The target is a 4-hydroxybenzoyl-CoA thioesterase family active site protein from Myxococcota.

Target sequence: MRVRFCETDLMGIVHHGSYLVYFEAGRVEWLRRRGVTYADWAARGWHLPVVEAHASYKLPARFDDMLEVETTLTELRAVSMKFSYRIRRDGVLLNEGYTRLGCIDHQHKLLRIPDAMRDILLAGESA

Starting nanobody, numbered sequentially along the chain: EVQLVESGGGVVQPGGSLRLSCAASGFTISKYDMYWYRQAAGIERELIASIFPGGGTLYADSVKGRFTISRDNSENTMYLQMNSLRAEDTGLYYCVKDPVPAGEIEPSNYDLHWGQGTLVTVSS

In silico complex, binder last:
Amino acid sequence: MRVRFCETDLMGIVHHGSYLVYFEAGRVEWLRRRGVTYADWAARGWHLPVVEAHASYKLPARFDDMLEVETTLTELRAVSMKFSYRIRRDGVLLNEGYTRLGCIDHQHKLLRIPDAMRDILLAGESA
Amino acid sequence: EVQLVESGGGVVQPGGSLRLSCAASGFTISKYDMYWYRQAAGIERELIASIFPGGGTLYADSVKGRFTISRDNSENTMYLQMNSLRAEDTGLYYCVKDPVPAGEIEPSNYDLHWGQGTLVTVSS
Repeated sequence: MRVRFCETDLMGIVHHGSYLVYFEAGRVEWLRRRGVTYADWAARGWHLPVVEAHASYKLPARFDDMLEVETTLTELRAVSMKFSYRIRRDGVLLNEGYTRLGCIDHQHKLLRIPDAMRDILLAGESA
Repeated sequence: EVQLVESGGGVVQPGGSLRLSCAASGFTISKYDMYWYRQAAGIERELIASIFPGGGTLYADSVKGRFTISRDNSENTMYLQMNSLRAEDTGLYYCVKDPVPAGEIEPSNYDLHWGQGTLVTVSS
């Protein structure tokens, strides 16, 4: 993905909060490659709030950099999942971190991860 | 051997407070997702609070703002601070452990480990 001007601060580097948006973009694409979107799950009454986020800042990204966001499901639990991220420019690691997501319904009741969702999370990419 | 021992339940008036404890043994509490469930008579068990290895928490809306889940890693103990208690909070409260440690992607099984429960009664 390419860094946009609005993602940078007065120092000309990507704002520390923008990396969480990059994490989300990687997670959404990871799911899309498995044939689902958050909208599909929301229509079934399933929502995945982020409950933890961690980012480690190694080197700055700048406007117009092309970033590679590597996304991996690293933990799957009864009621949560953890995605880990590495962000690179030309093979150089700039940022890494993770998000942990819970599962809730439209009434904000806590849910165990549904079997249908678990099956998709553990499946390989759609060819 | 995994053991989960809840304590701190009792009888309290509406608007009162209680603090539940879950003493854990046989595993390191900070490496697992830990939960509080409750069950009122004739109703399914409800997941009301979760605490994750990184310290993040998630609450059901029914308890958000009134209950606080926490842990003391040095005592290997999880807590539930319950404030502004209501009659509908009456029930059996369970300490629950996810079977999968931090760093493993999925378990060999998904069976939760349950404590015996501690009874909370909110009545005038």

The structures and outcomes described here are a model's predictions, plausible but untested by experiment.

## T57Y in CDR2

T57Y: predicted binding holds steady versus the starting nanobody, our first working design. The binder's threonine only grazes target V51, and the much larger tyrosine does the same. The ring finds no new partner, and T57 stays.

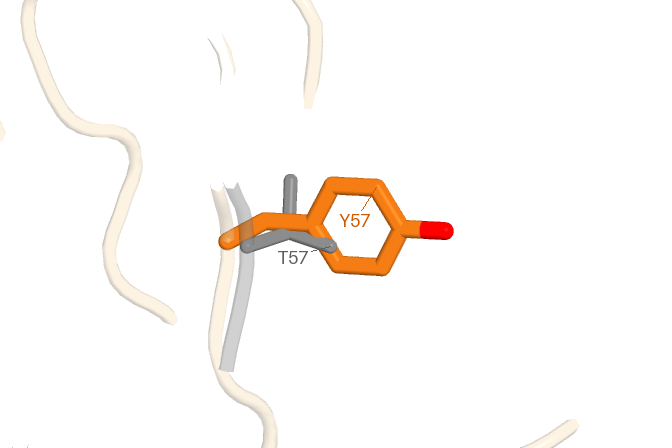
T57Y, with the old side chain in gray and the new one in orange; target residues are blue in close-ups, though none is near enough to appear here. Dashes in these pictures mark polar contacts in a single prediction; some don't hold up in repeat predictions, and the text doesn't count them.

## L58Y in CDR2

With L58Y in place, the target is predicted to be engaged far worse than by the working design. The binder's leucine nestles against a nonpolar patch formed by target V51, G102 and L110. The tyrosine candidate cannot be placed reliably on the target, perhaps because a long, rigid ring with a polar tip fits that patch poorly. L58 is kept.

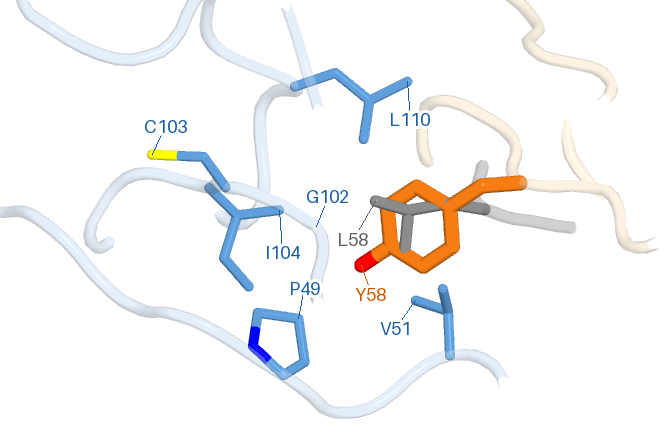
L58Y among target P49, V51, G102, C103, I104 and L110.

## V100N in CDR3

The V100N candidate, modelled with the target, is seemingly no different as a binder from the working design. Both residues lie against target R77 and hydrogen-bond to it through their backbone, which may explain the tolerance. Nearby, binder I105 loses its backbone bond to target L76 and binder E106 leaves target L122, at no evident cost. V100 stays.

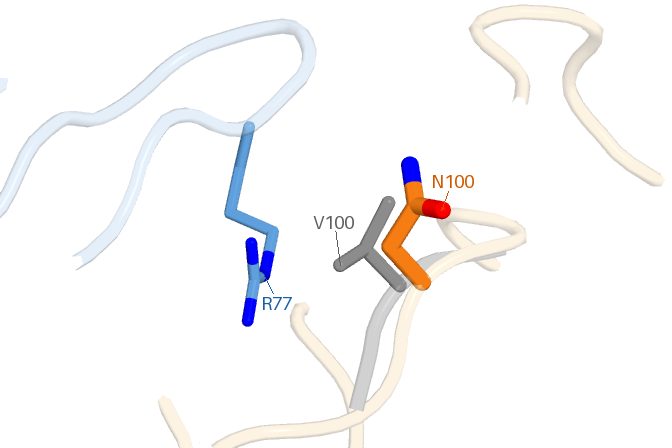
V100N beside target R77.

## E106D in CDR3

The E106D candidate is predicted to bind more strongly than the working design. The binder's glutamate rests against target L122, whereas aspartate, one carbon shorter, only skims target R118.

The gains appear elsewhere. Binder D33 forms a salt bridge with target R77, and binder I105 settles against target E75 and L76, although it gives up its backbone bond to L76. The shorter side chain may let the surrounding loop sit better. E106D joins the working design.

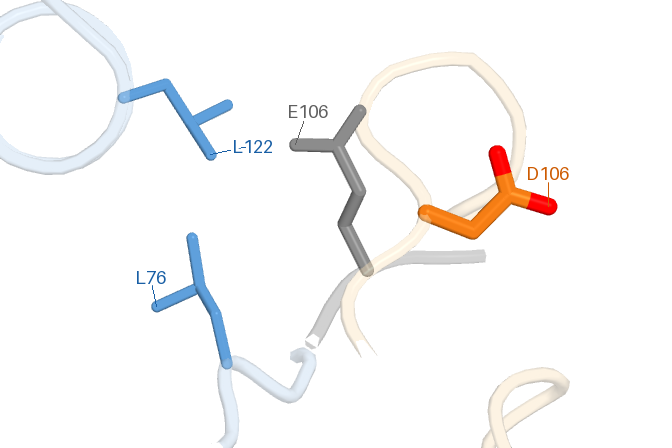
E106D with target L76 and L122.

## I105P in CDR3

I105P: computed binding stays level with the working design. The binder's isoleucine lies along the target strand from L73 to L76. Proline trades that packing for a backbone-to-backbone hydrogen bond with L76. Binder D33 also loses its salt bridge to target R77, and binder P107 its contact with target L122. The contacts do not explain why these losses cost so little. I105 is retained.

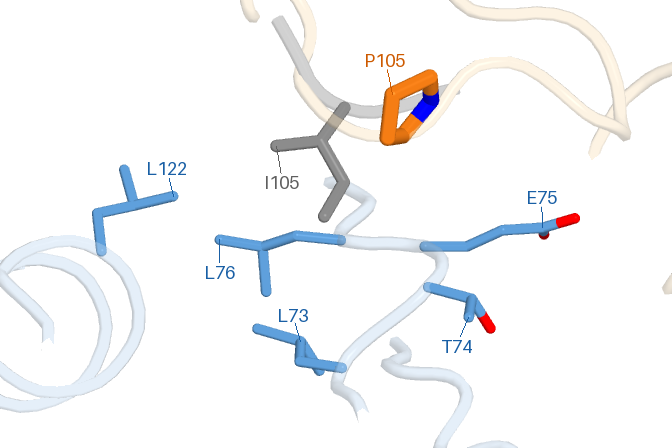
I105P alongside target L73, T74, E75, L76 and L122.

## A102R in CDR3

With A102R, the nanobody is expected to engage the target less well than the working design does. The binder's small alanine sits just within reach of target E75 and R77. Arginine could in principle pair with the first, but it also brings bulk and a positive charge toward the second. The model finds no dependable arrangement for this complex, so the cause is uncertain. A102 stays.

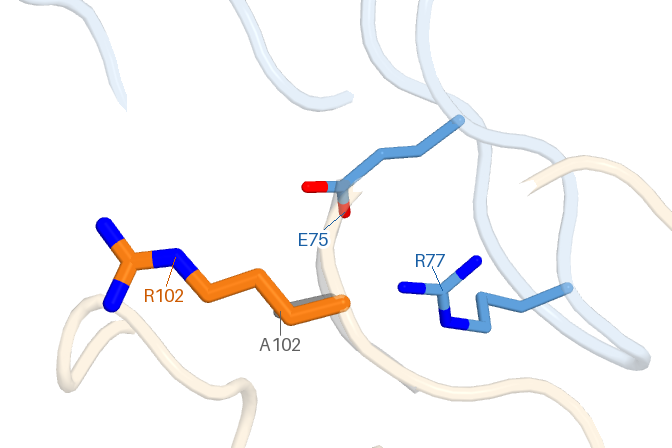
A102R near target E75 and R77.

## P53Y in CDR2

Modelled in the complex, the P53Y candidate appears to be a weaker binder than the working design. The binder's proline makes only glancing contact with target R100. Tyrosine reaches further, lying against target E75 and hydrogen-bonding to both E75 and K82.

However, binder G55 and G56 lose their backbone hydrogen bonds to target E52. Proline restricts the backbone and may hold this glycine-rich turn in a shape worth more than the new contacts. P53 is kept.

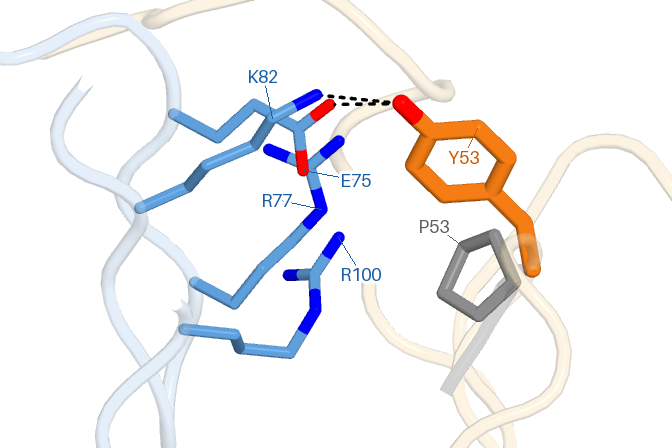
P53Y with target E75, R77, K82 and R100.

## P107K in CDR3

The P107K candidate binds more strongly than the working design, according to the prediction. The binder's proline leans on target L122, while lysine only brushes L122 and R118.

Around it, binder E104 and D106 gain backbone-to-backbone hydrogen bonds with target L76, and the D106 backbone also bonds to target R118, though binder Y110 no longer rests on that arginine. Removing proline's constraint plausibly lets CDR3 line up with the target strand. P107K is carried forward alongside E106D.

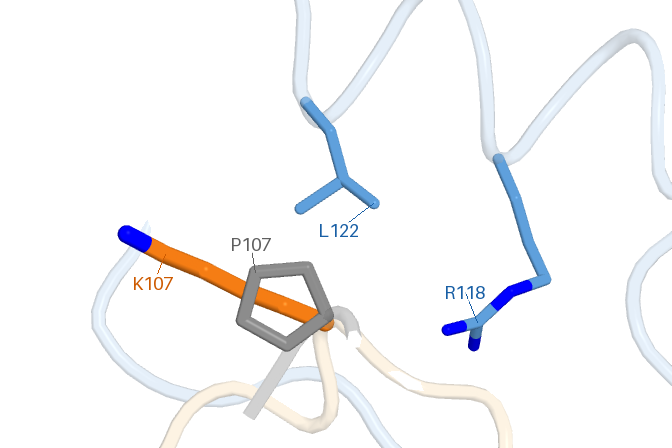
P107K next to target R118 and L122.

## A102E in CDR3

A102E: predicted binding deteriorates versus the working design. Where the binder's alanine lightly meets target E75 and R77, glutamate puts a negative charge close to the negative E75. Binder Y35 and Y110 gain contact with target A78, and the binder S108 backbone bonds to target R118, but binder L58 and N109 slip off target G102 and R118, respectively.

Repulsion probably contributes. Since positively charged arginine also fares worse, size may be the shared problem. A102 remains.

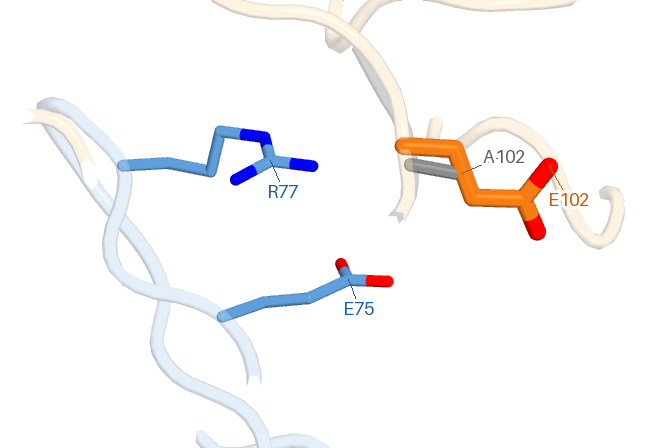
A102E near target E75 and R77.

## Y59D in CDR2

With Y59D in place, the modelled nanobody engages the target about as well as the working design. The binder's tyrosine is at the fringe of target H108 and L110, and aspartate keeps only a faint contact with L110. Binder A60 gains packing against that leucine, while binder D33 loses its salt bridge to target R100 and binder D61 its backbone bond to target H108. With no net benefit, Y59 stays.

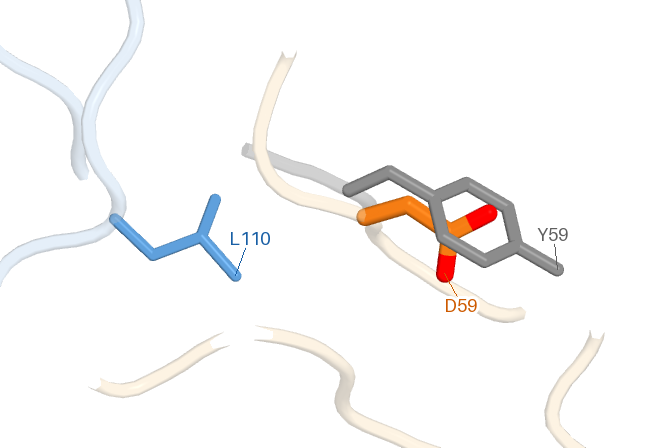
Y59D beside target L110.

## F52N in CDR2

The F52N candidate, as modelled, looks like a far weaker binder than the working design. The binder's phenylalanine spreads its ring across target V51, S80 and R100. With asparagine, no trustworthy binding arrangement emerges. A small polar amide probably cannot replace that broad packing surface, so F52 is retained.

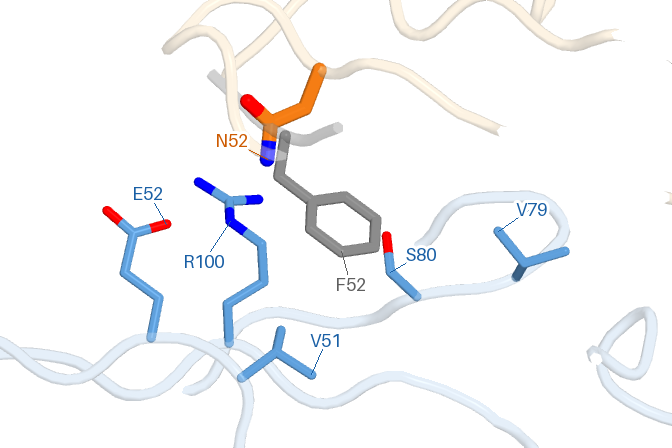
F52N among target V51, E52, V79, S80 and R100.

## N109E in CDR3

The N109E candidate is predicted to bind less strongly than the working design. The binder's asparagine hydrogen-bonds to target R112 and lies against R118. A negative charge might seem well suited to these arginines, yet glutamate holds no consistent contact with the target. Neighbouring binder Y110 also loses its backbone bond to target R112, while gaining contact with target A78. Fit seems to count for more than charge here, and N109 stays.

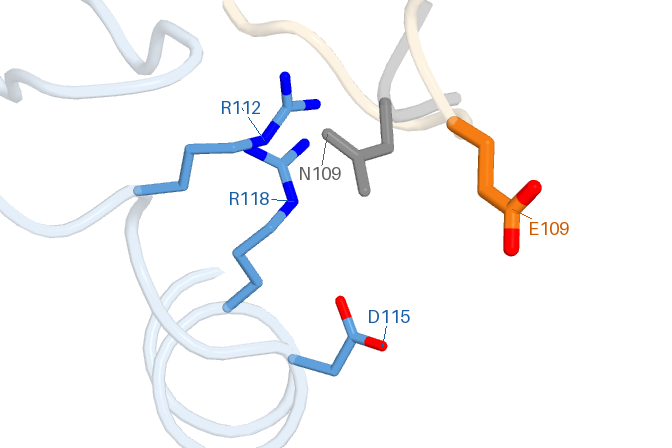
N109E with target R112, D115 and R118.

## G54Y in CDR2

G54Y: computed binding falls far below that of the working design. The binder's glycine sits in the CDR2 turn, in light contact with target E52 and Y98. The model cannot settle on a placement for the tyrosine candidate. There may be no room for a ring, or the turn may need backbone angles that glycine adopts most easily. G54 is kept.

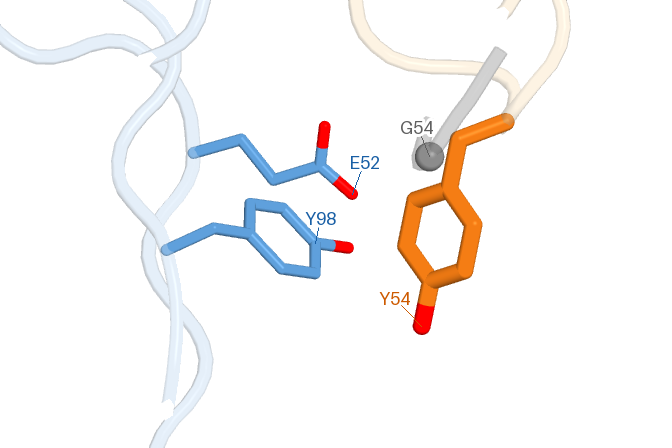
G54Y near target E52 and Y98.

## K31R in CDR1

With K31R, the target is expected to be held as well as by the working design. The binder's lysine only just reaches target R77, and arginine has no lasting contact at all. The mutation preserves the charge and gives up very little, which fits the unchanged outcome. K31 stays.

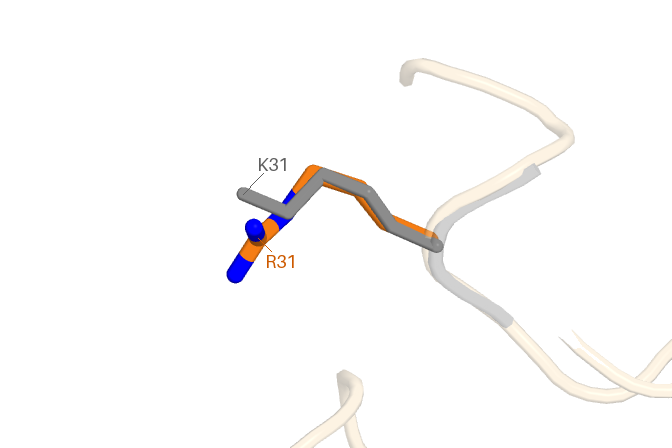
K31R, with no target residue near enough to be shown.

## A102Y in CDR3

In the modelled complex, the A102Y candidate seems a weaker binder than the working design. Tyrosine presses against target E75, which alanine merely grazes. Elsewhere, binder E104 loses its backbone hydrogen bond to target R77, and binder L58 loses contact with target G102.

Positive, negative and aromatic replacements have now all fared worse, suggesting that this position suits a small side chain. Binder A102 is retained.

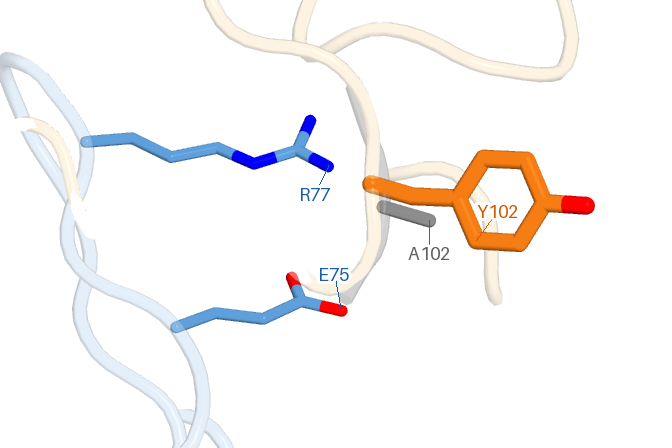
A102Y near target E75 and R77.

## K107E in CDR3

The K107E candidate is computed to bind about as strongly as the working design. Lysine and glutamate both make only slight contact with target R118 and L122. Since reversing the charge changes so little, the earlier gain from P107K probably owes more to losing proline than to adding a positive charge. The working design keeps K107.

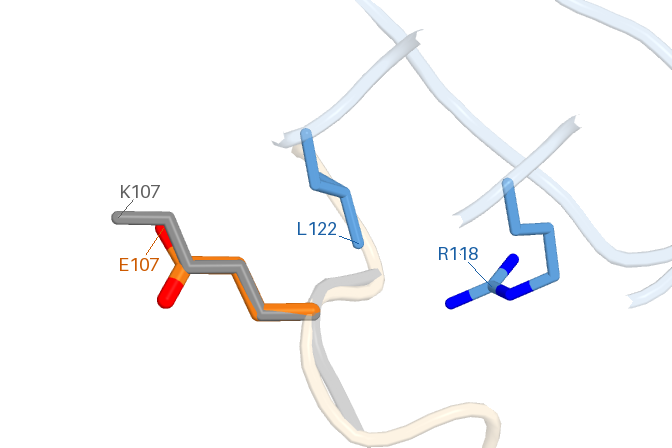
K107E next to target R118 and L122.

## G54K in CDR2

G54K: predicted binding weakens relative to the working design. Lysine has the same marginal contact with target E52 and Y98 as glycine. Meanwhile, binder D33 loses its salt bridge to target R100, and binder L58 comes away from target G102. The penalty is smaller than with tyrosine, but both results suggest that a large side chain disturbs how this turn sits. G54 stays.

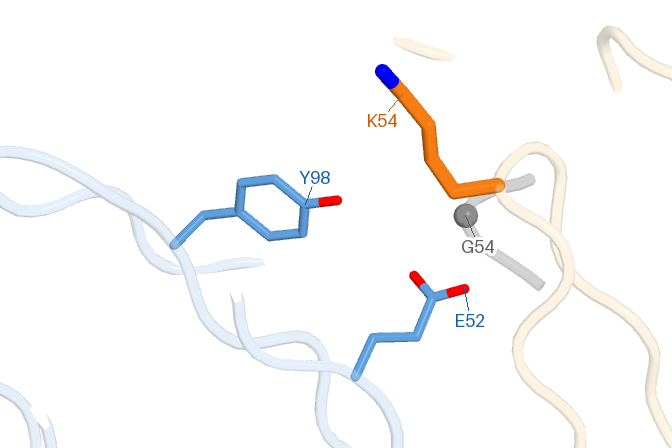
G54K near target E52 and Y98.

## Y110R in CDR3

With Y110R in place, the nanobody is predicted to engage the target better than the working design. The binder's tyrosine hydrogen-bonds through its backbone to target R112, which the new arginine only brushes. Binder K31 gains a backbone bond to target R77 as binder E104 loses one, and binder L58 loses contact with target G102. These shifts do not clearly explain the improvement. Y110R is carried forward.

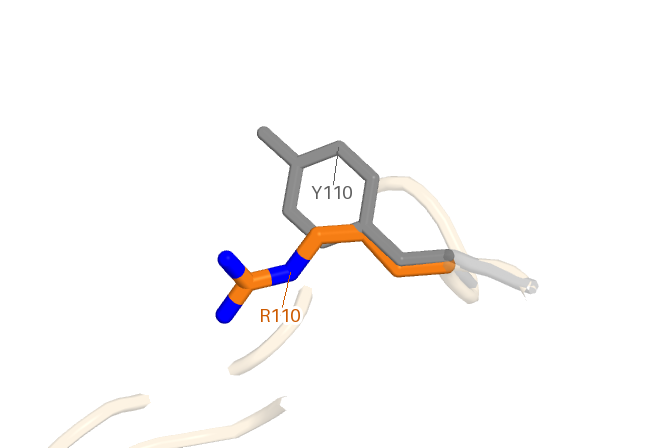
Y110R, with no target residue near enough to be shown.

## The resulting design

The best design combines E106D, P107K and Y110R, all in CDR3. It is predicted to bind far better than the starting nanobody, and its interface is modelled with confidence.

Final sequence: EVQLVESGGGVVQPGGSLRLSCAASGFTISKYDMYWYRQAAGIERELIASIFPGGGTLYADSVKGRFTISRDNSENTMYLQMNSLRAEDTGLYYCVKDPVPAGEIDKSNRDLHWGQGTLVTVSS

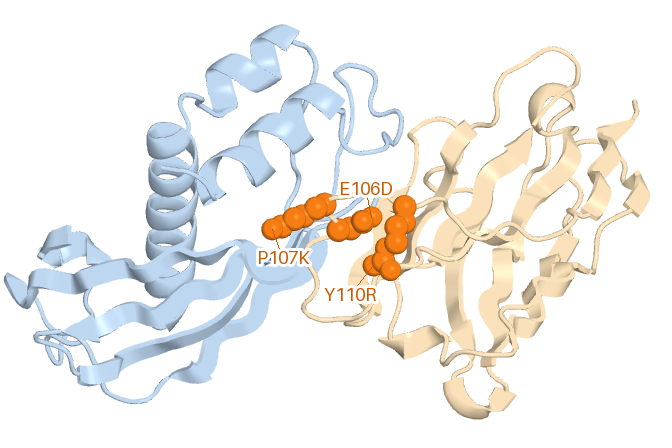
The final complex, with the target in pale blue, the binder in pale orange and the side chains from E106D, P107K and Y110R as orange spheres.

## What this target wants from a binder

The predictions favor nonpolar packing over the target surface around V51, V79 and L110. Keep an aromatic ring at binder F52 and a branched aliphatic side chain at L58, since the one replacement tried at each is very costly. Binder Y35 and L47 also cover this surface, though neither was varied.

They also favor loops that bring their backbone up to the target. In CDR2, binder G54, G55 and G56 hydrogen-bond to target E52, and the turn does best with proline at 53 and glycine at 54. CDR3 runs along target L73 to R77, with binder I105 packing against the strand and E104 and D106 bonding to the backbone of target L76. Here the preferred choices are a small residue at binder position 102, aspartate over glutamate at 106, and release from proline at 107. Binder K107 forms a salt bridge with target E125 in the final model, although glutamate did as well when tried. Arginine is favored over tyrosine at binder position 110, for unclear reasons.

The target's arginines supply polar anchors. Target R77 meets binder D33 and D98 along with backbone groups from CDR1 and CDR3, while target R112 and R118 meet binder N109, where the neutral amide is preferred to glutamate.

Binder positions 31, 57, 59, 100 and 105 tolerate the mutations tried without gaining from them. The predictions argue against bulky side chains at binder positions 53, 54 and 102, and against adding a charge merely because an opposite one lies nearby.